Biochemist: The target is an ABM domain-containing protein, with this sequence: MVVLQIEHKVQNFDSWKKAFENDPIDRKKSGVRSYRIYRPGDDPNYVIIDLEFENLETAQNALSALRNLWTKVEGTVMFNPQIRILDLVETKVY

The starting antibody Fv, numbered sequentially along each chain, is: VH: QVQLQESGPGLVKPSQTLSLTCSFSGFSVSTIGYRLGWIRQPSGKGLEWLAHISSYDTTKYNPSLKSRLTISKDTSKNQVSLKITSVTAADTAVYFCAREDGQQMGFDSWGQGTLVTVSS VL: DIQMTQSTSSLSASVGDRVTITCRASQSIDFFLNWYQQKPGKAVKLLIYWLKKLESGVPSRFSGSGSGTDYTLTISSLQQEDFATYFCQQTYDYPYTFGQGTKLEIK

Predicted complex (target, then binder):
Amino acid sequence: MVVLQIEHKVQNFDSWKKAFENDPIDRKKSGVRSYRIYRPGDDPNYVIIDLEFENLETAQNALSALRNLWTKVEGTVMFNPQIRILDLVETKVY
Amino acid sequence: QVQLQESGPGLVKPSQTLSLTCSFSGFSVSTIGYRLGWIRQPSGKGLEWLAHISSYDTTKYNPSLKSRLTISKDTSKNQVSLKITSVTAADTAVYFCAREDGQQMGFDSWGQGTLVTVSS
Amino acid sequence: DIQMTQSTSSLSASVGDRVTITCRASQSIDFFLNWYQQKPGKAVKLLIYWLKKLESGVPSRFSGSGSGTDYTLTISSLQQEDFATYFCQQTYDYPYTFGQGTKLEIK
Repeated sequence: MVVLQIEHKVQNFDSWKKAFENDPIDRKKSGVRSYRIYRPGDDPNYVIIDLEFENLETAQNALSALRNLWTKVEGTVMFNPQIRILDLVETKVY
Repeated sequence: QVQLQESGPGLVKPSQTLSLTCSFSGFSVSTIGYRLGWIRQPSGKGLEWLAHISSYDTTKYNPSLKSRLTISKDTSKNQVSLKITSVTAADTAVYFCAREDGQQMGFDSWGQGTLVTVSS
Repeated sequence: DIQMTQSTSSLSASVGDRVTITCRASQSIDFFLNWYQQKPGKAVKLLIYWLKKLESGVPSRFSGSGSGTDYTLTISSLQQEDFATYFCQQTYDYPYTFGQGTKLEIK
């Protein structure tokens, strides 16, 4: 289980969310199994997105598509995306 | 190079069903990240988006015509089709098929269009 | 539906002129605006997407701008091949809608 964590500034969250919901990389066919979107409580013009994948290869292929997307949308609905590739080590529900 | 070609009946009588087909070359209609759509242009007028279909076969229709429209995709023939039921003179137009790049949200490839005239 | 209005239906200009074509939306559409070029007997061509991004192969004399409800396509130095009809299009909400078009005629 691998997570691509993406974070970046937005000027208008609703416009960014609309672009995200348009699903420009076809997330399901690209191997995204689930996602979560976070807004920091102290910064409403910032987003953190976790994209969950089965394995590293699938995550890396999707990252290539995302980097191409970012060349097209940066300076419009989003700014200066940062990424990390994370291994999911543990999940606990109480 | 991506090429799109519309095929249609040319002349259709009122109340009949208009059927259009778009053939693709240099591109697979099942390609991830693209939508395939239909846009029409009445003579001397602007463009009207009609419908599109995604790589998941998810469809969207212009609400002003939605009960009359059906868009479908045939991956074996590499084609996209549109049907418009109960046509009237208002449906006289040049009909374009086009490919929408989901990353641009723009129609980056268009056919040359096919004229359909609805007349008795 | 979001209405897109191009108030000028026809515009005449000379080669070398700076030309602006305007488009007004019935509400703010932010960056969700495209521009297309249509010539008789030719396939429609995407010029600009995401308000201001130039499509591959489109000359740098074309640019897009706007904010709120007012949007502009600019041709900085008009060329003979720029004789065409230009359409704006919004992708903010379904249905996608186009302006009526502005026909650019070269004197």

Every structure and every verdict on binding here comes from computation, with no experiment behind it.

The first design makes two light-chain edits, L:Phe32Ile and L:Tyr92Arg. What do the original residues touch, and how does it fare?

Structural biologist: L:Phe32 rests against the target's Ser15, Lys18, Ala19 and Val77, while L:Tyr92 lies along Lys18 and hydrogen-bonds to it through its own backbone. The pair is predicted to impair binding greatly. Isoleucine reaches only Lys18, arginine brings a like charge near that lysine, and the pose shifts. Lost packing and repulsion may both contribute.

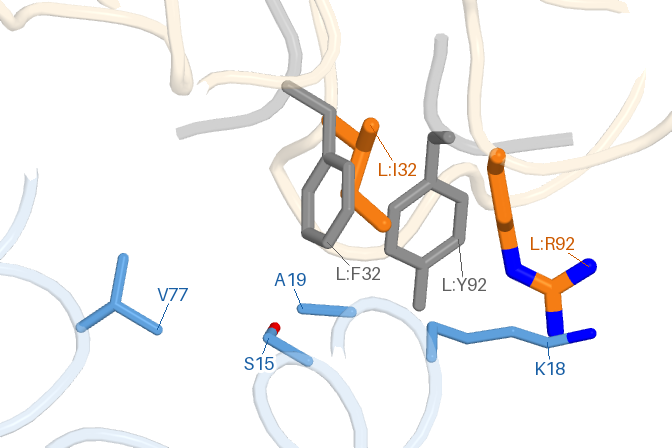
L:Phe32Ile and L:Tyr92Arg, with old side chains gray, new ones orange, and target Ser15, Lys18, Ala19 and Val77 blue. Throughout, dashed lines are the polar contacts of just the one model drawn; the discussion ignores those that don't recur across predictions.

Biochemist: What about H:Arg35His, in the heavy chain?

Structural biologist: H:Arg35 hydrogen-bonds to both the side chain and backbone of target Asn22. By the score, this design is far inferior to the starting antibody, which remains the current lead. Histidine only grazes Asn22, probably because it is too short to make those bonds.

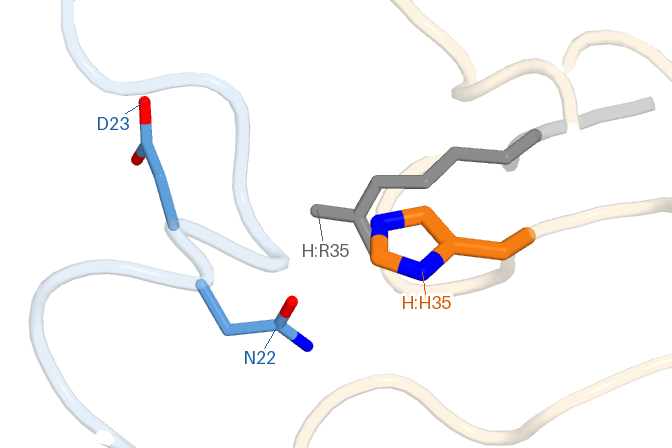
H:Arg35His beside target Asn22 and Asp23.

Biochemist: And H:Tyr56Arg, in CDR-H2?

Structural biologist: The tyrosine lies against target Asp26, Lys28 and Lys29 and hydrogen-bonds to their backbones. Replacing it is predicted to impair binding severely. Arginine keeps contact with Asp26 and Lys29 but loses most of that network, and its charge may sit poorly near two lysines.

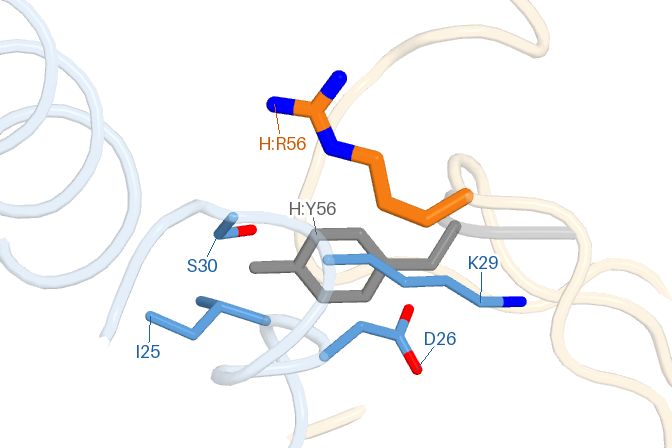
H:Tyr56Arg near target Ile25, Asp26, Lys29 and Ser30, with the old binder laid onto the new pose.

Biochemist: What happens with L:Trp50Asp, in CDR-L2?

Structural biologist: L:Trp50 covers target Val73 and Val77. The design is far inferior by the score. Its pose is too uncertain to describe contacts, though a small, charged side chain seems a poor partner for two valines.

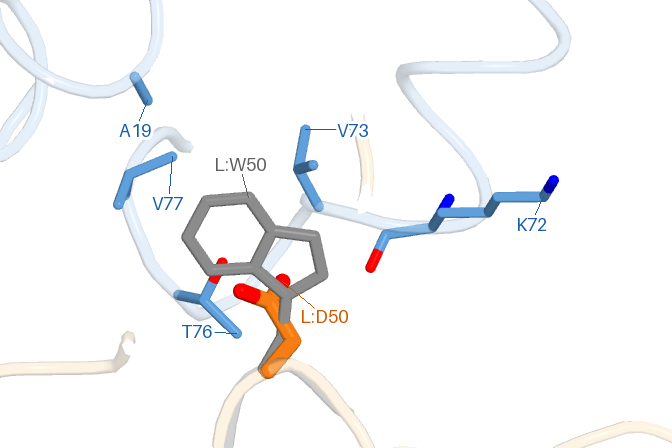
L:Trp50Asp laid onto the earlier design's pose, near target Lys72, Val73, Thr76 and Val77.

Biochemist: How does H:Asp101Trp, in CDR-H3, do?

Structural biologist: The aspartate forms a salt bridge with target Lys72. This edit is predicted to impair binding sharply. No reliable pose emerges, so I can only infer that losing the charge pair, adding bulk, or both are responsible.

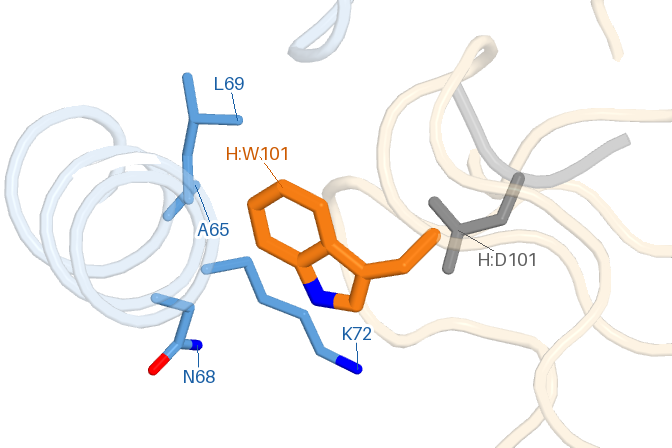
H:Asp101Trp with target Ala65, Asn68, Leu69 and Lys72.

Biochemist: And H:Met105His, in the same loop?

Structural biologist: H:Met105 leans on target Asn22. The score puts this design far below the current lead. Histidine cannot be placed with confidence, so contacts offer no explanation; perhaps a rigid ring cannot fit where flexible methionine does.

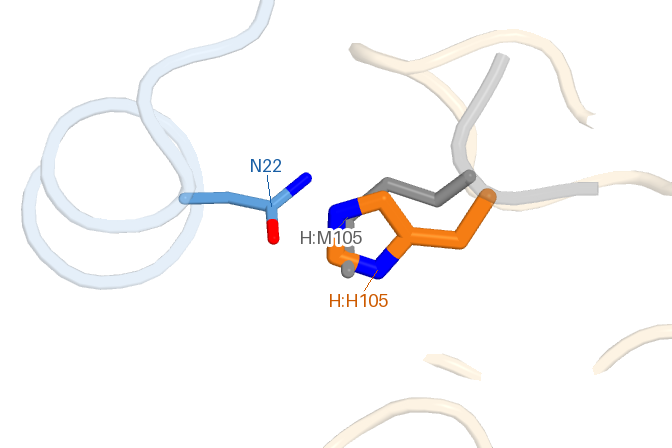
H:Met105His next to target Asn22.

Biochemist: What comes of combining H:Tyr34Gln and L:Phe31Tyr, in the first CDR of each chain?

Structural biologist: H:Tyr34 only brushes target Asp26, and L:Phe31 sits against Thr76. Together the edits are predicted to improve binding, and this becomes the current lead. H:Gln34 remains peripheral, whereas L:Tyr31 touches target Thr76 and Val77 and hydrogen-bonds to Gln11. H:Gln104 also gains contact with target Lys72. The broader interface may explain the gain, but neither edit can be credited alone.

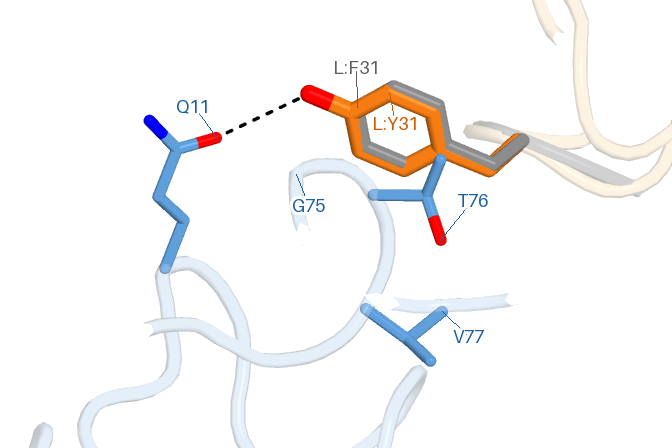
L:Phe31Tyr among target Gln11, Gly75, Thr76 and Val77.

Biochemist: What does H:Gly102Lys do in CDR-H3?

Structural biologist: In the current lead, the glycine scarcely reaches target Asn22 and Pro24. The lysine design is superior by the score and is carried forward. H:Lys102 hydrogen-bonds with Asn22 and the backbone of Asp23, lies against Pro24, and forms a salt bridge with Asp26. Its length and positive tip appear well matched to this acidic target loop.

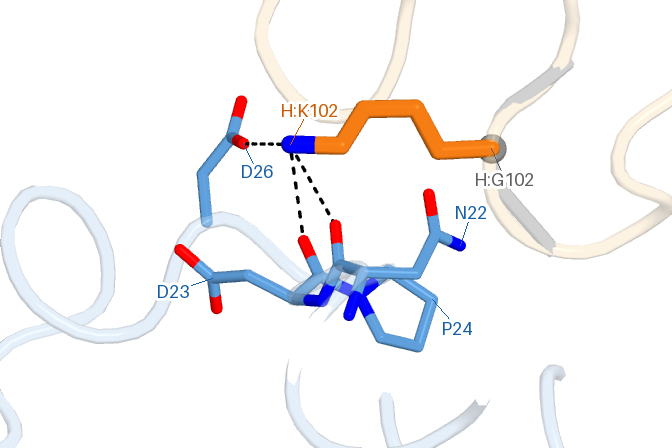
H:Gly102Lys with target Asn22, Asp23, Pro24 and Asp26.

Biochemist: How about H:Gly33Tyr, in CDR-H1?

Structural biologist: That glycine's backbone hydrogen-bonds to target Asp26. The edit is predicted to impair binding, so glycine stays. Tyrosine reaches target Ile25, but the original bond disappears, along with bonds from H:Ser55 to Asp26 and Lys29 and from H:Tyr56 to Asp26. The ring probably disturbs a close fit that its neighbours depend on.

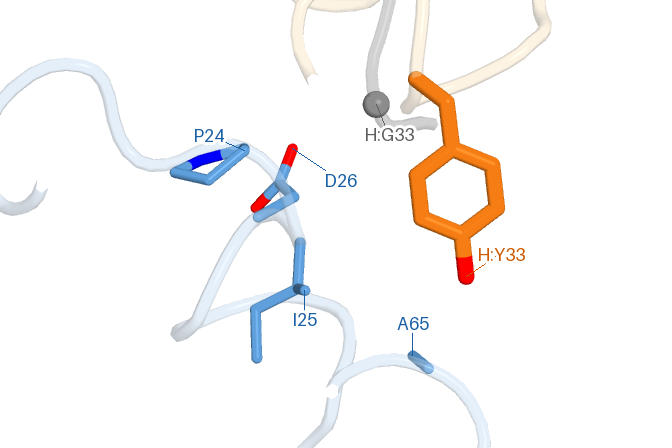
H:Gly33Tyr near target Pro24, Ile25, Asp26 and Ala65.

Biochemist: And L:Tyr31Leu together with L:Tyr92Phe?

Structural biologist: L:Tyr31 contacts target Gln11, Thr76 and Val77, and L:Tyr92, in CDR-L3, engages Lys18. Predicted binding is essentially unchanged, and the current lead stands. Leucine keeps the packing against Thr76 and Val77 without the Gln11 bond, while phenylalanine retains both the packing and the backbone bond to Lys18. Neither hydroxyl seems essential, although the edits could offset each other.

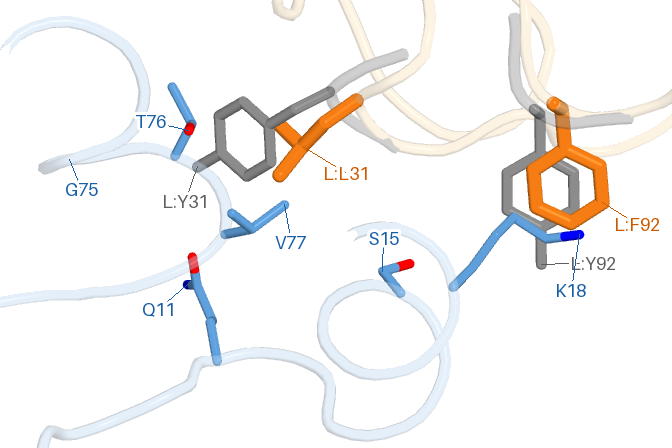
L:Tyr31Leu and L:Tyr92Phe with target Gln11, Lys18, Thr76 and Val77.

Biochemist: What about H:Gln103Ala, in CDR-H3?

Structural biologist: The glutamine touches target Pro24 and Leu69 and hydrogen-bonds to Asn68 and Lys72. Alanine is predicted to improve binding and joins the current lead. It nestles against Leu69 and Lys72 with neither hydrogen bond, so the contacts do not readily explain the gain. Possibly a methyl group suits Leu69 and avoids the cost of immobilizing a long polar side chain.

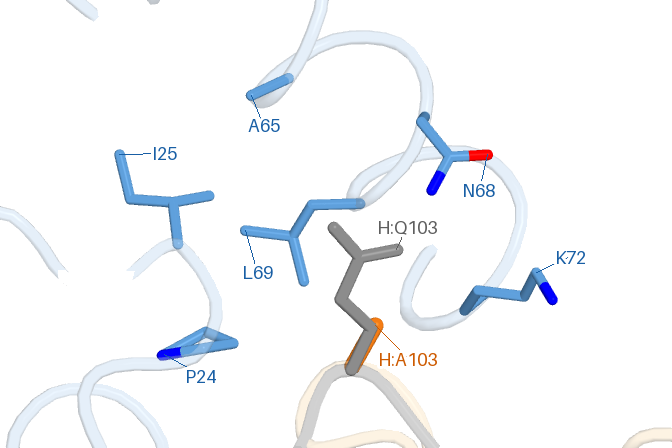
H:Gln103Ala beside target Pro24, Asn68, Leu69 and Lys72.

Biochemist: How does H:Tyr56Trp fare alongside L:Trp50Gln?

Structural biologist: H:Tyr56 bonds to the target backbone at Asp26, Lys28 and Lys29, and L:Trp50 now covers Val73, Thr76 and Val77. This design is inferior by the score and is set aside. H:Trp56 touches the two lysines but makes none of those bonds. L:Gln50 hydrogen-bonds to target Thr76 and the Lys72 backbone, yet loses Val77. The new polar contacts apparently cannot repay the combined losses.

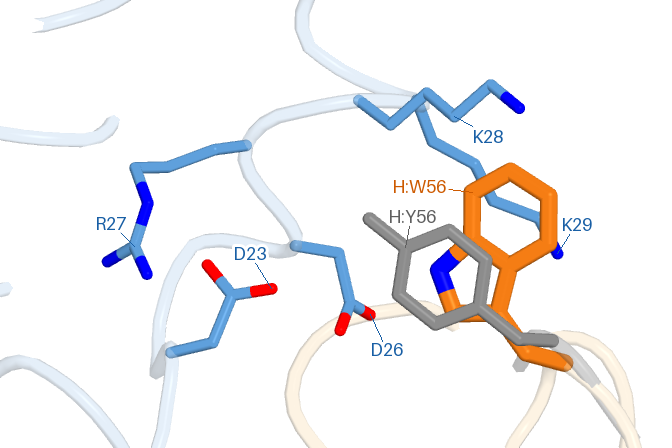
H:Tyr56Trp near target Asp26, Arg27, Lys28 and Lys29.

Biochemist: And H:Tyr56Asn with L:Phe32Trp?

Structural biologist: H:Tyr56 has the same backbone network, while L:Phe32 meets target Ser15, Lys18 and Ala19. The combination is predicted to impair binding, and neither edit is kept. Asparagine hardly reaches the target, whereas L:Trp32 holds on to Lys18 and Ala19 and hydrogen-bonds to Ser15. H:Arg35 and H:Lys102 each lose a bond to target Asn22. The missing tyrosine is a plausible cause, but its effect is not isolated.

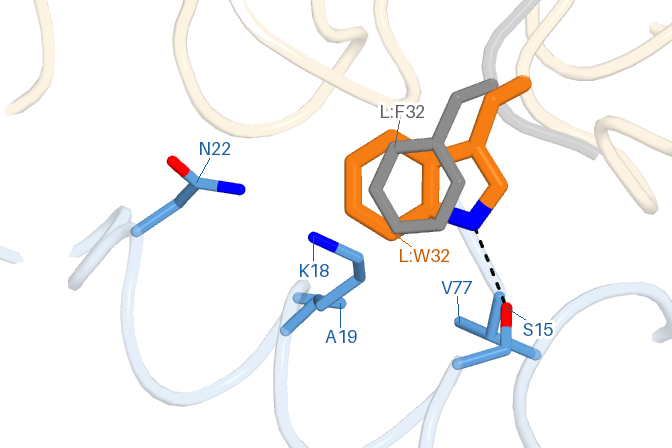
L:Phe32Trp with target Ser15, Lys18, Ala19, Asn22 and Val77.

Biochemist: What happens with L:Tyr31Arg and L:Trp50Arg?

Structural biologist: In the current lead, L:Tyr31 touches target Ser15, Thr76 and Val77 and bonds to the Trp16 backbone; L:Trp50 covers Val73, Thr76 and Val77. By the score, the design is far inferior. Both arginines retain some packing, and L:Arg31 bonds to target Gln11, but both lose Val77. Two positive charges probably suit this largely nonpolar patch badly.

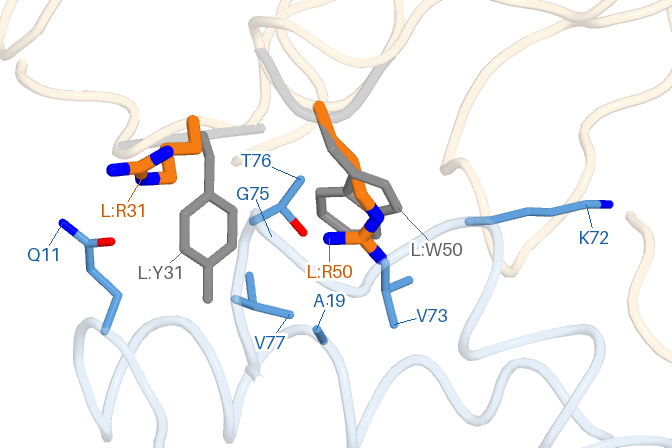
L:Tyr31Arg and L:Trp50Arg around target Gln11, Val73, Thr76 and Val77.

Biochemist: How about H:Lys102Gly with L:Tyr31Phe?

Structural biologist: H:Lys102 engages target Asn22, Asp23, Pro24 and Asp26, and L:Tyr31 has the contacts just described. Restoring these two starting residues is predicted to impair binding, so the current lead holds. Glycine merely skims Pro24, while phenylalanine keeps the packing but lacks the bond to target Trp16. That fits lysine's earlier benefit, though either edit may contribute.

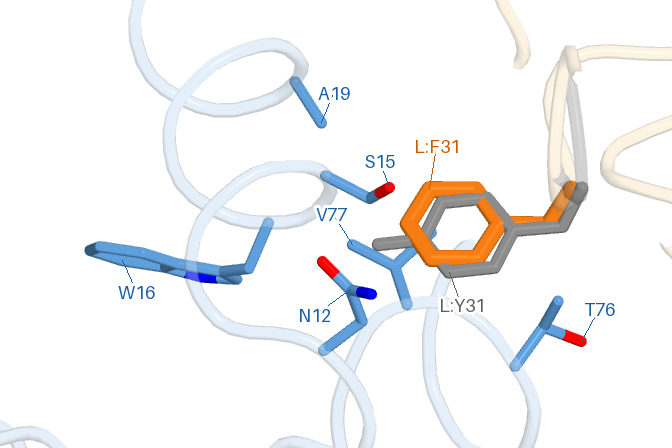
L:Tyr31Phe beside target Ser15, Trp16, Thr76 and Val77.

Biochemist: Which design is best overall?

Structural biologist: The one carrying H:Tyr34Gln, H:Gly102Lys, H:Gln103Ala and L:Phe31Tyr. It is far superior to the start by the score, and its interface is confidently predicted. Its sequence is: VH: QVQLQESGPGLVKPSQTLSLTCSFSGFSVSTIGQRLGWIRQPSGKGLEWLAHISSYDTTKYNPSLKSRLTISKDTSKNQVSLKITSVTAADTAVYFCAREDKAQMGFDSWGQGTLVTVSS VL: DIQMTQSTSSLSASVGDRVTITCRASQSIDYFLNWYQQKPGKAVKLLIYWLKKLESGVPSRFSGSGSGTDYTLTISSLQQEDFATYFCQQTYDYPYTFGQGTKLEIK

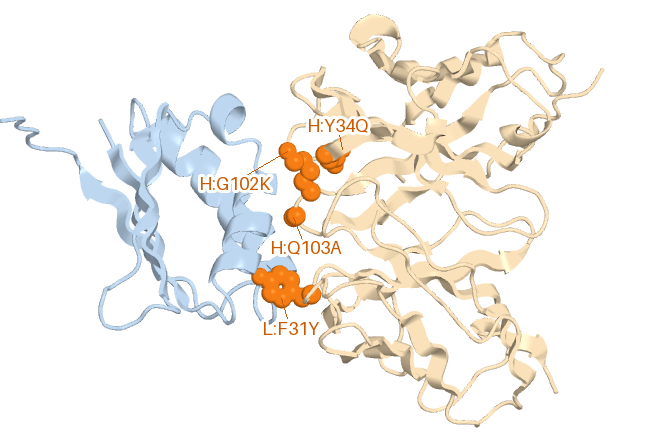
The whole final complex, with the target pale blue, the binder pale orange, and side chains that differ from the start as orange spheres.

Biochemist: So what does this target want from a binder?

Structural biologist: Along target Asn22 to Lys29, the predictions favor well-placed hydrogen bonds. That means long, positive side chains at H:Arg35 and H:Lys102, reaching Asn22 and Asp26, and tyrosine at H:56 to engage the backbone. They also favor flexible H:Met105 against Asn22 and tiny H:Gly33 beside Asp26. Around target Leu69 and Lys72, they prefer acidic H:Asp101 and small H:Ala103.

On the light chain, they favor hydrophobic cover: L:Trp50 over target Val73 and Val77, tyrosine or perhaps leucine at L:31, and rings at L:32 and L:92 beside target Lys18, which also pairs with L:Asp93.

They argue against charges facing the valines, arginine beside target Lys18, bulky rings at H:33 or H:101, and trading away the hydrogen bonds of H:Arg35 or H:Tyr56. The preferences at L:31, L:32 and L:92 are less certain, because they rest entirely on paired edits.